The target is a CSD domain-containing protein from Actinomycetota.

Target sequence: MQGVVRSFDPDSGEGVVVRDTDRLDIVLAPDALNGSLFTSLRQGQRVNFDLDSEGRASRVRSGAEKDLGLPDQVQI

Starting antibody Fv, numbered sequentially along each chain: VH: QVQLVQSGAEVKKPGASVKVSCKAFGYTFTSHLIHWVRQAPGQGLEWVGWIVPSFGKTNYAQKFQGRVTMTRDTSISTAYMELSRLRSDDTAVYYCARKGDSFGGLYIWGQGTMVTVSS VL: DIQMTQSPSSVSASVGDRVTIACRASESIDSYLNWYQQRPGKAPQLLIYAADNLASGVPSRFSGSGSGTDFTLTINSLQPEDFATYYCQQDDVLTSTFGGGTKLEIK

All structures and outcomes described here are computed predictions, and none comes from an experiment.

## Design 1: two serines

Heavy-chain p.Ser31Gly and p.Ser54Thr make the modelled interaction weaker. Before and after, position 31 only grazes target Asp25 and Val27, and position 54 target Glu14, so the contacts do not explain the loss. The starting design remains the parent.

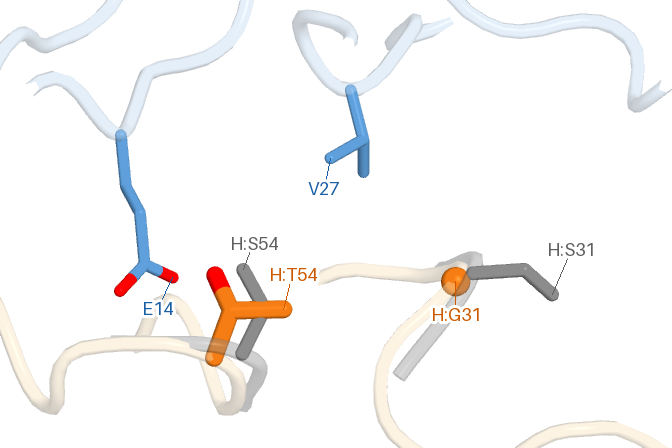
Heavy-chain p.Ser31Gly and p.Ser54Thr near target Glu14 and Val27, with old side chains gray, new ones orange and target residues blue. In every panel, a dashed line is a polar contact in that particular model; the text goes by what most predictions agree on, which may be fewer bonds.

## Design 2: valines in CDR-H3

With heavy-chain p.Ser102Val and p.Gly104Val, the modelled interaction gets much weaker. In the parent, Ser102 brushes target Asp22 and Leu24, while Gly104 and target Asp22 share a backbone-to-backbone hydrogen bond. The mutant cannot be placed reliably on the target. Branched valines restrict the backbone and may disfavor the loop shape that glycine allows.

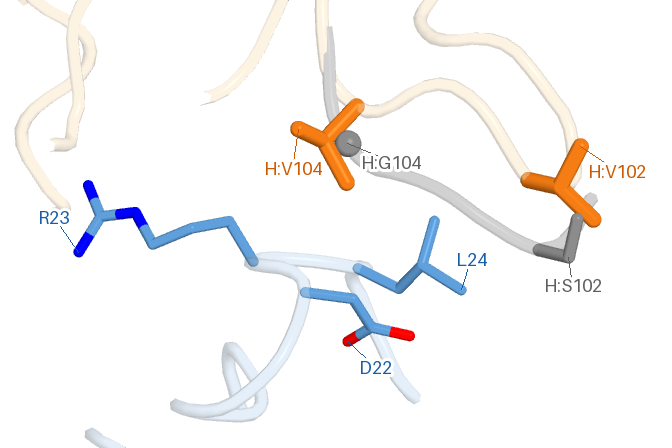
Heavy-chain p.Gly104Val and p.Ser102Val beside target Asp22, Arg23 and Leu24.

## Design 3: two leucines

Heavy-chain p.Ser54Leu and p.Phe103Leu make the modelled interaction stronger. Ser54 hardly reaches target Glu14, whereas Leu54 packs against both Glu14 and Val27. Position 103 stays in marginal contact with target Asp22 and Leu24. The longer nonpolar side chain at 54 is a plausible contributor, though neither mutation is tested alone. Both carry forward in the new parent.

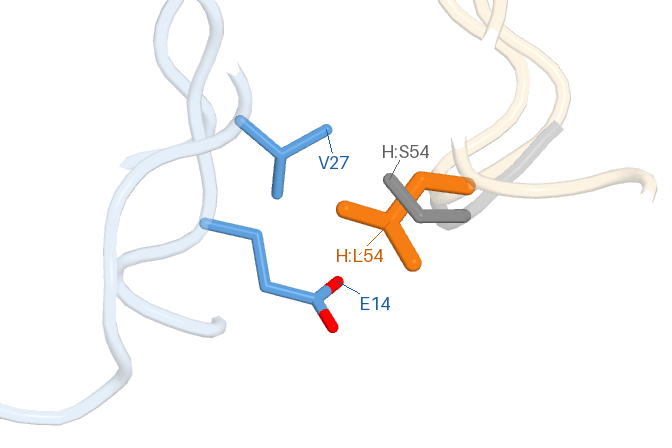
Heavy-chain p.Ser54Leu with target Glu14 and Val27.

## Design 4: positions 30, 55 and 91

Combining heavy-chain p.Thr30Trp and p.Phe55Gln with light-chain p.Asp91Glu leaves the modelled interaction far weaker. Phe55 lies against target Ser7, Asp9, Glu14 and Gly15; glutamine trades this packing for hydrogen bonds to Ser7 and the Glu14 backbone. Asp91 forms a salt bridge with target Arg6 and a backbone hydrogen bond to target Arg23. Glutamate keeps the charge but loses both, suggesting that geometry matters too.

Trp30, like threonine, only skims target Val27. Elsewhere, heavy-chain Leu54 stops packing against Val27, and light-chain Asp92 loses its backbone hydrogen bond to target Arg6.

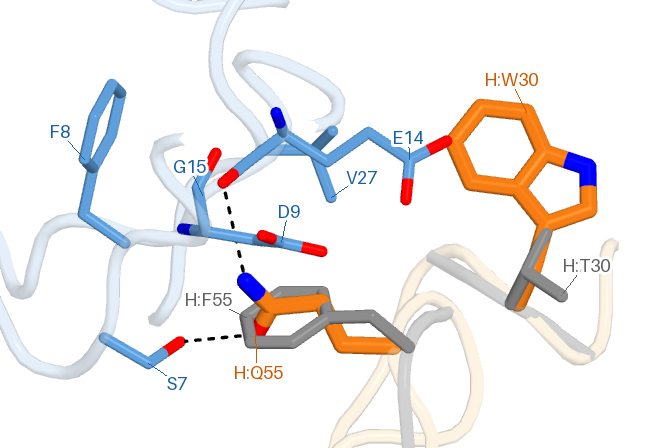
Heavy-chain p.Phe55Gln and p.Thr30Trp with target Ser7, Asp9, Glu14 and Val27, the parent overlaid on the new pose.

## Design 5: light-chain aromatics

Light-chain p.Ala50Tyr and p.Val93Trp greatly weaken the modelled interaction. Ala50 sits at the fringe, by target Thr21 and Arg23. Val93 nestles against target Val4, Arg6 and Val18, and its backbone hydrogen-bonds to Arg6. Tryptophan may be too large for that spot, but no dependable pose emerges to show this.

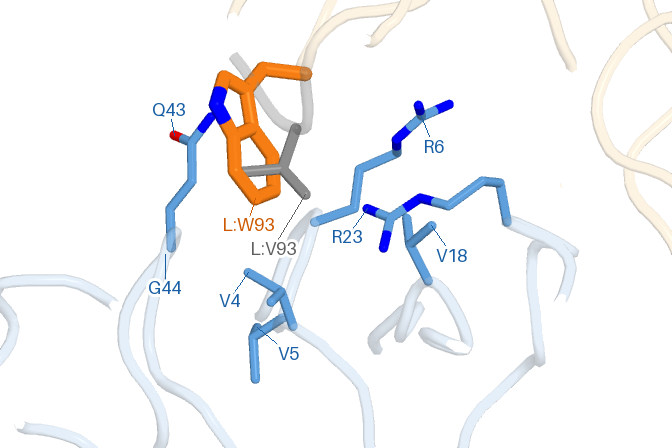
Light-chain p.Val93Trp among target Val4, Val5, Arg6 and Val18.

## Design 6: positions 52, 104 and 91

When heavy-chain p.Val52Ser and p.Gly104Thr join light-chain p.Asp91Trp, the modelled interaction gets much weaker. Val52 makes only slight contact with target Ser7 and Val16, but Gly104 bonds to target Asp22, and Asp91 to target Arg6 and Arg23. The new pose is uncertain. Losing the charge that pairs with Arg6 and stiffening CDR-H3 could both contribute.

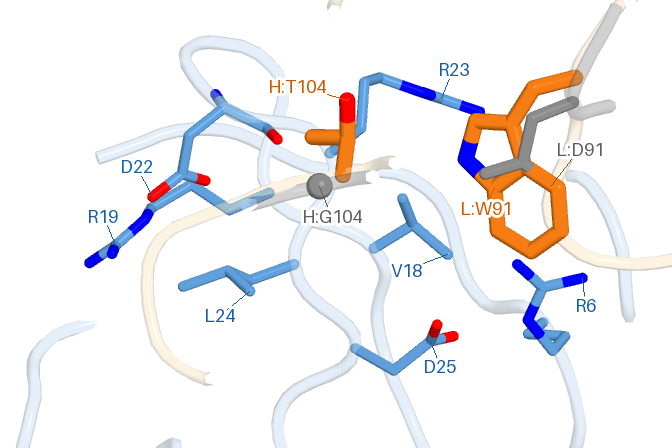
Light-chain p.Asp91Trp and heavy-chain p.Gly104Thr overlaid on the parent's pose, with target Arg6, Asp22 and Arg23.

## Design 7: positions 33 and 50

Heavy-chain p.Leu33His with light-chain p.Ala50Val gives a far weaker modelled interaction. Leu33 rests against target Arg6, Val16 and Asp25, while Ala50 is peripheral. The mutant has no trustworthy pose; a flat, polar histidine may be a poor substitute for leucine against Val16.

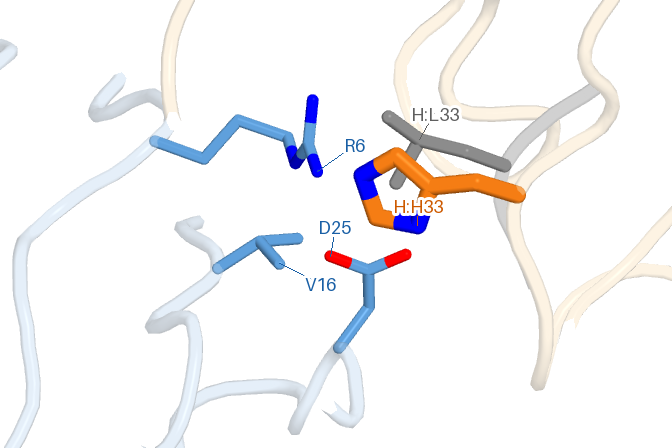
Heavy-chain p.Leu33His with target Arg6, Val16 and Asp25.

## Design 8: positions 59, 100 and 32

After heavy-chain p.Asn59Tyr and p.Gly100Arg and light-chain p.Tyr32Leu, the modelled interaction is much weaker. Asn59 and Gly100 only graze target Gln43 and Leu24, respectively. Tyr32 lies against target Arg23 and hydrogen-bonds to target Asp20, a bond that a leucine side chain cannot make. With the new pose unresolved, the added heavy-chain bulk is also a possible cause.

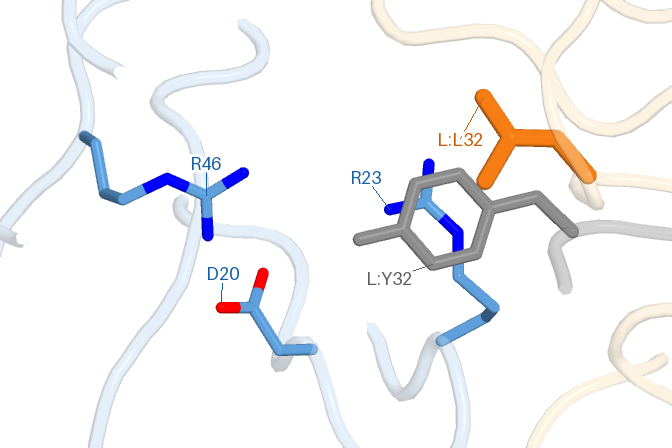
Light-chain p.Tyr32Leu near target Asp20, Arg23 and Arg46.

## Design 9: positions 50, 102 and 92

Heavy-chain p.Trp50Tyr and p.Ser102Gln, together with light-chain p.Asp92Glu, weaken the modelled interaction sharply. Two of the original residues engage target Arg6, Trp50 by packing and Asp92 through its backbone, while Ser102 merely brushes target Leu24. No reliable pose results, perhaps because even conservative mutations disturb the fit around Arg6.

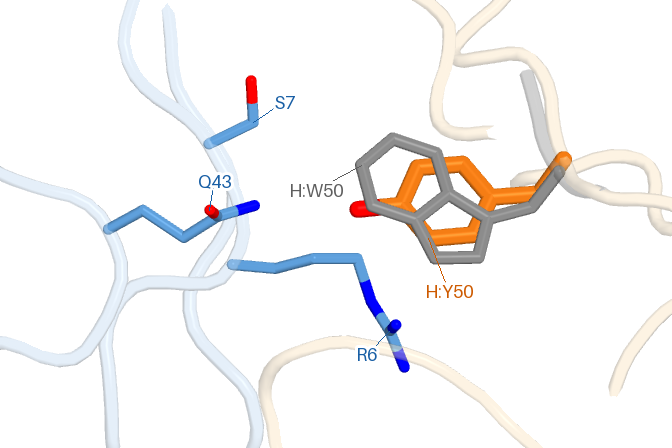
Heavy-chain p.Trp50Tyr overlaid on the parent's pose, with target Arg6, Ser7 and Gln43.

## Design 10: positions 30 and 101

With heavy-chain p.Thr30Met and p.Asp101Tyr, the modelled interaction becomes far weaker. Thr30 scarcely meets target Val27, and Asp101 scarcely meets target Leu24, yet the mutant cannot be placed with confidence. These slight contacts do not account for the result.

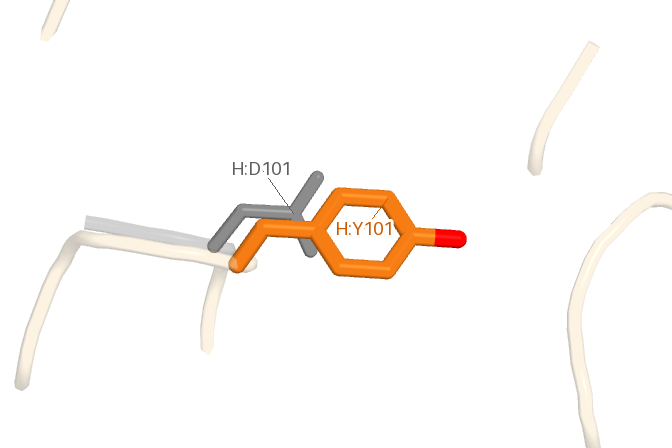
Heavy-chain p.Asp101Tyr, with no target residue near enough to draw.

## Design 11: positions 55, 32 and 91

Heavy-chain p.Phe55Tyr plus light-chain p.Tyr32Trp and p.Asp91Ser makes the modelled interaction much weaker. The rings that meet target Gly15 and Arg23, respectively, stay aromatic but grow, and serine cannot replace the salt bridge from Asp91 to target Arg6. The pose is undetermined, and either crowding or the lost charge could be responsible.

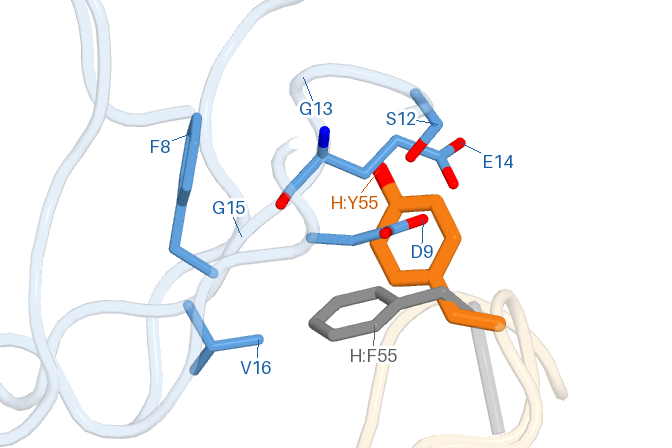
Heavy-chain p.Phe55Tyr overlaid on the parent's pose, with target Phe8, Asp9, Glu14 and Gly15.

## Design 12: positions 50, 55 and 101

The mutations are heavy-chain p.Trp50Met, p.Phe55Leu and p.Asp101Asn, and the modelled interaction gets far weaker. Flexible side chains replace the rings of Trp50, against target Arg6, and Phe55, against target Ser7, Asp9, Glu14 and Gly15. Peripheral Asp101 loses its charge. There is no credible new pose, but the loss of broad, flat packing surfaces is a reasonable explanation.

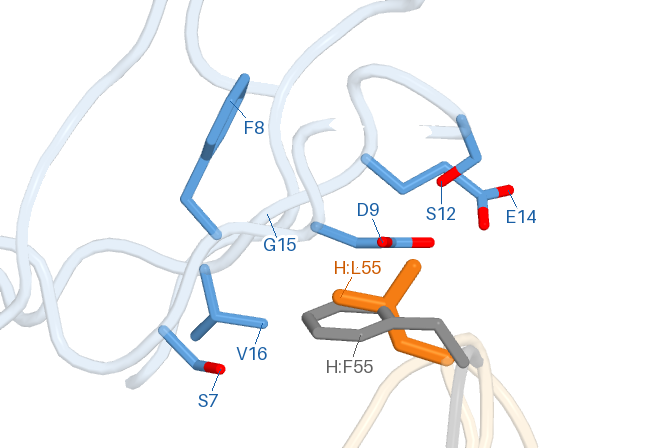
Heavy-chain p.Phe55Leu overlaid on the parent's pose, with target Ser7, Asp9, Glu14 and Gly15.

## Design 13: positions 57, 100 and 94

When heavy-chain p.Lys57Gly and p.Gly100Ser join light-chain p.Leu94Phe, the modelled interaction gets stronger than in the parent, design 3. Positions 57 and 100 still only skim target Ser7 and Leu24, respectively. Leu94 packs against target Gln43, and the larger Phe94 covers Gly44 as well.

Heavy-chain Trp50 gains packing with target Ser7. Light-chain Val93 gains target Val5, and its backbone hydrogen bond moves from target Arg6 to Gln43. Meanwhile heavy-chain Leu54 loses its packing with target Val27, and heavy-chain Gly104 its bond to target Asp22. A closer CDR-L3 fit may outweigh these losses, although no mutation is isolated. All three carry forward in the new parent.

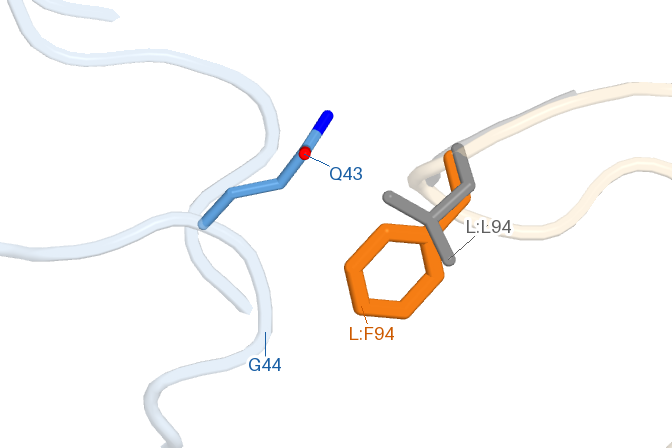
Light-chain p.Leu94Phe with target Gln43 and Gly44.

## Design 14: positions 103 and 32

Heavy-chain p.Leu103Phe and light-chain p.Tyr32Ile yield a weaker modelled interaction. Ile32 keeps the packing against target Arg23 and adds Thr21, while position 103 remains marginal. In the heavy chain, Val52 gains packing with target Val16, and the backbones of Ser102 and Gly104 bond to target Arg19 and Asp22, respectively. However, light-chain Val93 loses its packing with target Val5 and its bond to target Gln43. Those CDR-L3 contacts may be worth more than the gains.

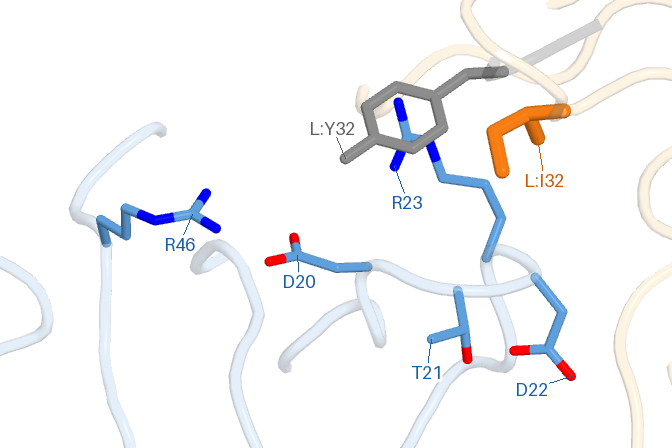
Light-chain p.Tyr32Ile near target Asp20, Thr21, Asp22 and Arg23.

## Design 15: positions 55 and 91

Pairing heavy-chain p.Phe55Leu with light-chain p.Asp91Leu makes the modelled interaction much weaker. Leu55 retains target Ser7 and Phe8 but gives up Asp9, Glu14 and Gly15. Leu91 loses the salt bridge to target Arg6 and the hydrogen bond to target Arg23. The pose shifts, picking up target Leu68, Pro71 and Ile76 while shedding contacts from heavy-chain Leu33 and Trp50 and light-chain Asp92. This suggests that one or both replaced residues anchor the antibody's orientation.

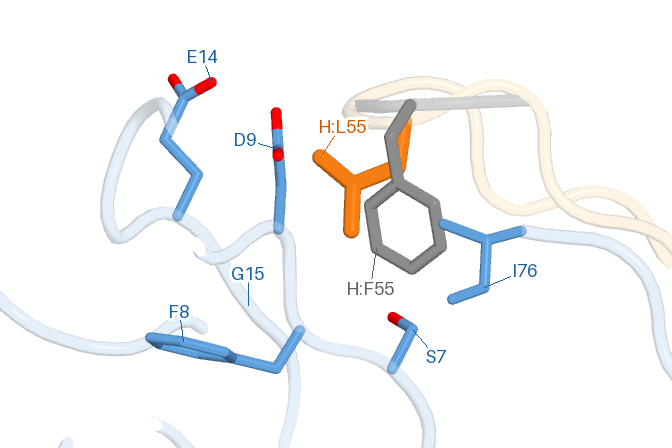
Heavy-chain p.Phe55Leu with target Ser7, Phe8, Glu14 and Ile76, the parent overlaid on the new pose.

## Design 16: positions 103, 104 and 32

With heavy-chain p.Leu103Gly and p.Gly104His and light-chain p.Tyr32Phe, the modelled interaction is far weaker. Phe32 extends its packing from target Arg23 to Thr21 and Asp22, position 103 stays marginal, and His104 loses even glycine's faint contacts. Target Arg6 loses its salt bridge with light-chain Asp91 and its hydrogen bond with light-chain Asp92, and heavy-chain Leu33 no longer packs against target Val16. These indirect losses probably outweigh the local gain.

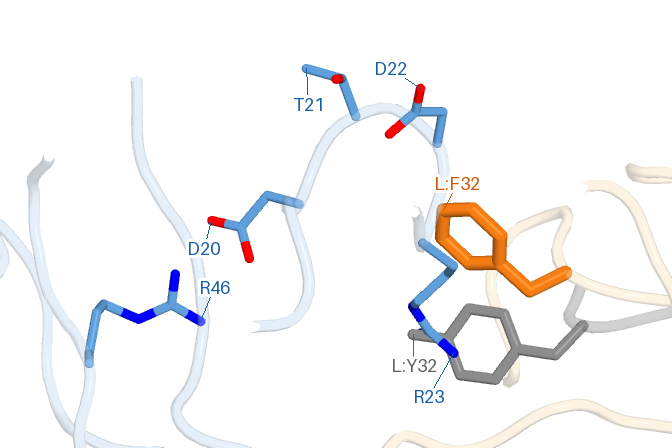
Light-chain p.Tyr32Phe beside target Asp20, Thr21, Asp22 and Arg23.

## What the predictions favor

Design 13 is the best overall, with a modelled interaction far stronger than the starting design's. It carries heavy-chain p.Ser54Leu, p.Lys57Gly, p.Gly100Ser and p.Phe103Leu, and light-chain p.Leu94Phe.

Final sequence: VH: QVQLVQSGAEVKKPGASVKVSCKAFGYTFTSHLIHWVRQAPGQGLEWVGWIVPLFGGTNYAQKFQGRVTMTRDTSISTAYMELSRLRSDDTAVYYCARKSDSLGGLYIWGQGTMVTVSS VL: DIQMTQSPSSVSASVGDRVTIACRASESIDSYLNWYQQRPGKAPQLLIYAADNLASGVPSRFSGSGSGTDFTLTINSLQPEDFATYYCQQDDVFTSTFGGGTKLEIK

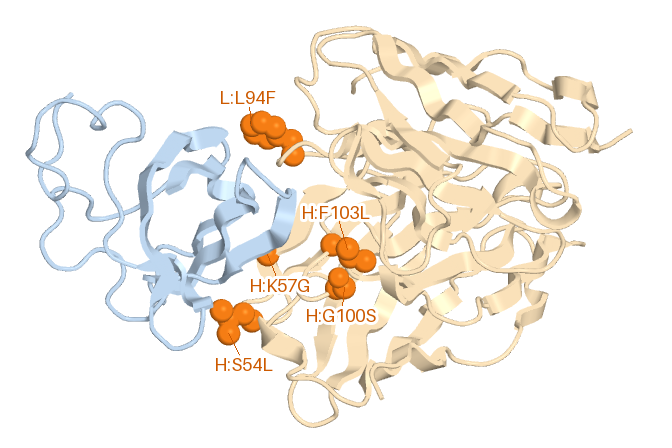
The final complex, with the target pale blue, the antibody pale orange and side chains that differ from the start as orange spheres.

Because every design combines mutations, the preferences at single positions are inferences. The predictions favor surrounding target Arg6 with a short acidic side chain at light-chain Asp91, the backbone of light-chain Asp92, a compact nonpolar residue at light-chain Val93, and packing from heavy-chain Leu33 and Trp50. They also favor phenylalanine at heavy-chain 55, spread over target Ser7 to Asp9, Glu14 and Gly15.

Along the neighboring target segment, light-chain Tyr32 and Tyr49 lie against Arg23 and Asp22, respectively, and heavy-chain Lys99 forms a salt bridge with Asp25; Tyr49 and Lys99 are never varied. The gains accompany larger hydrophobic side chains at heavy-chain 54, by target Glu14, and light-chain 94, by target Gln43 and Gly44.

The predictions disfavor designs that replace heavy-chain Phe55 or light-chain Asp91 or Tyr32, even with close chemical relatives, that add a bulky side chain at heavy-chain Gly104, or that gain peripheral contacts at the expense of those around target Arg6.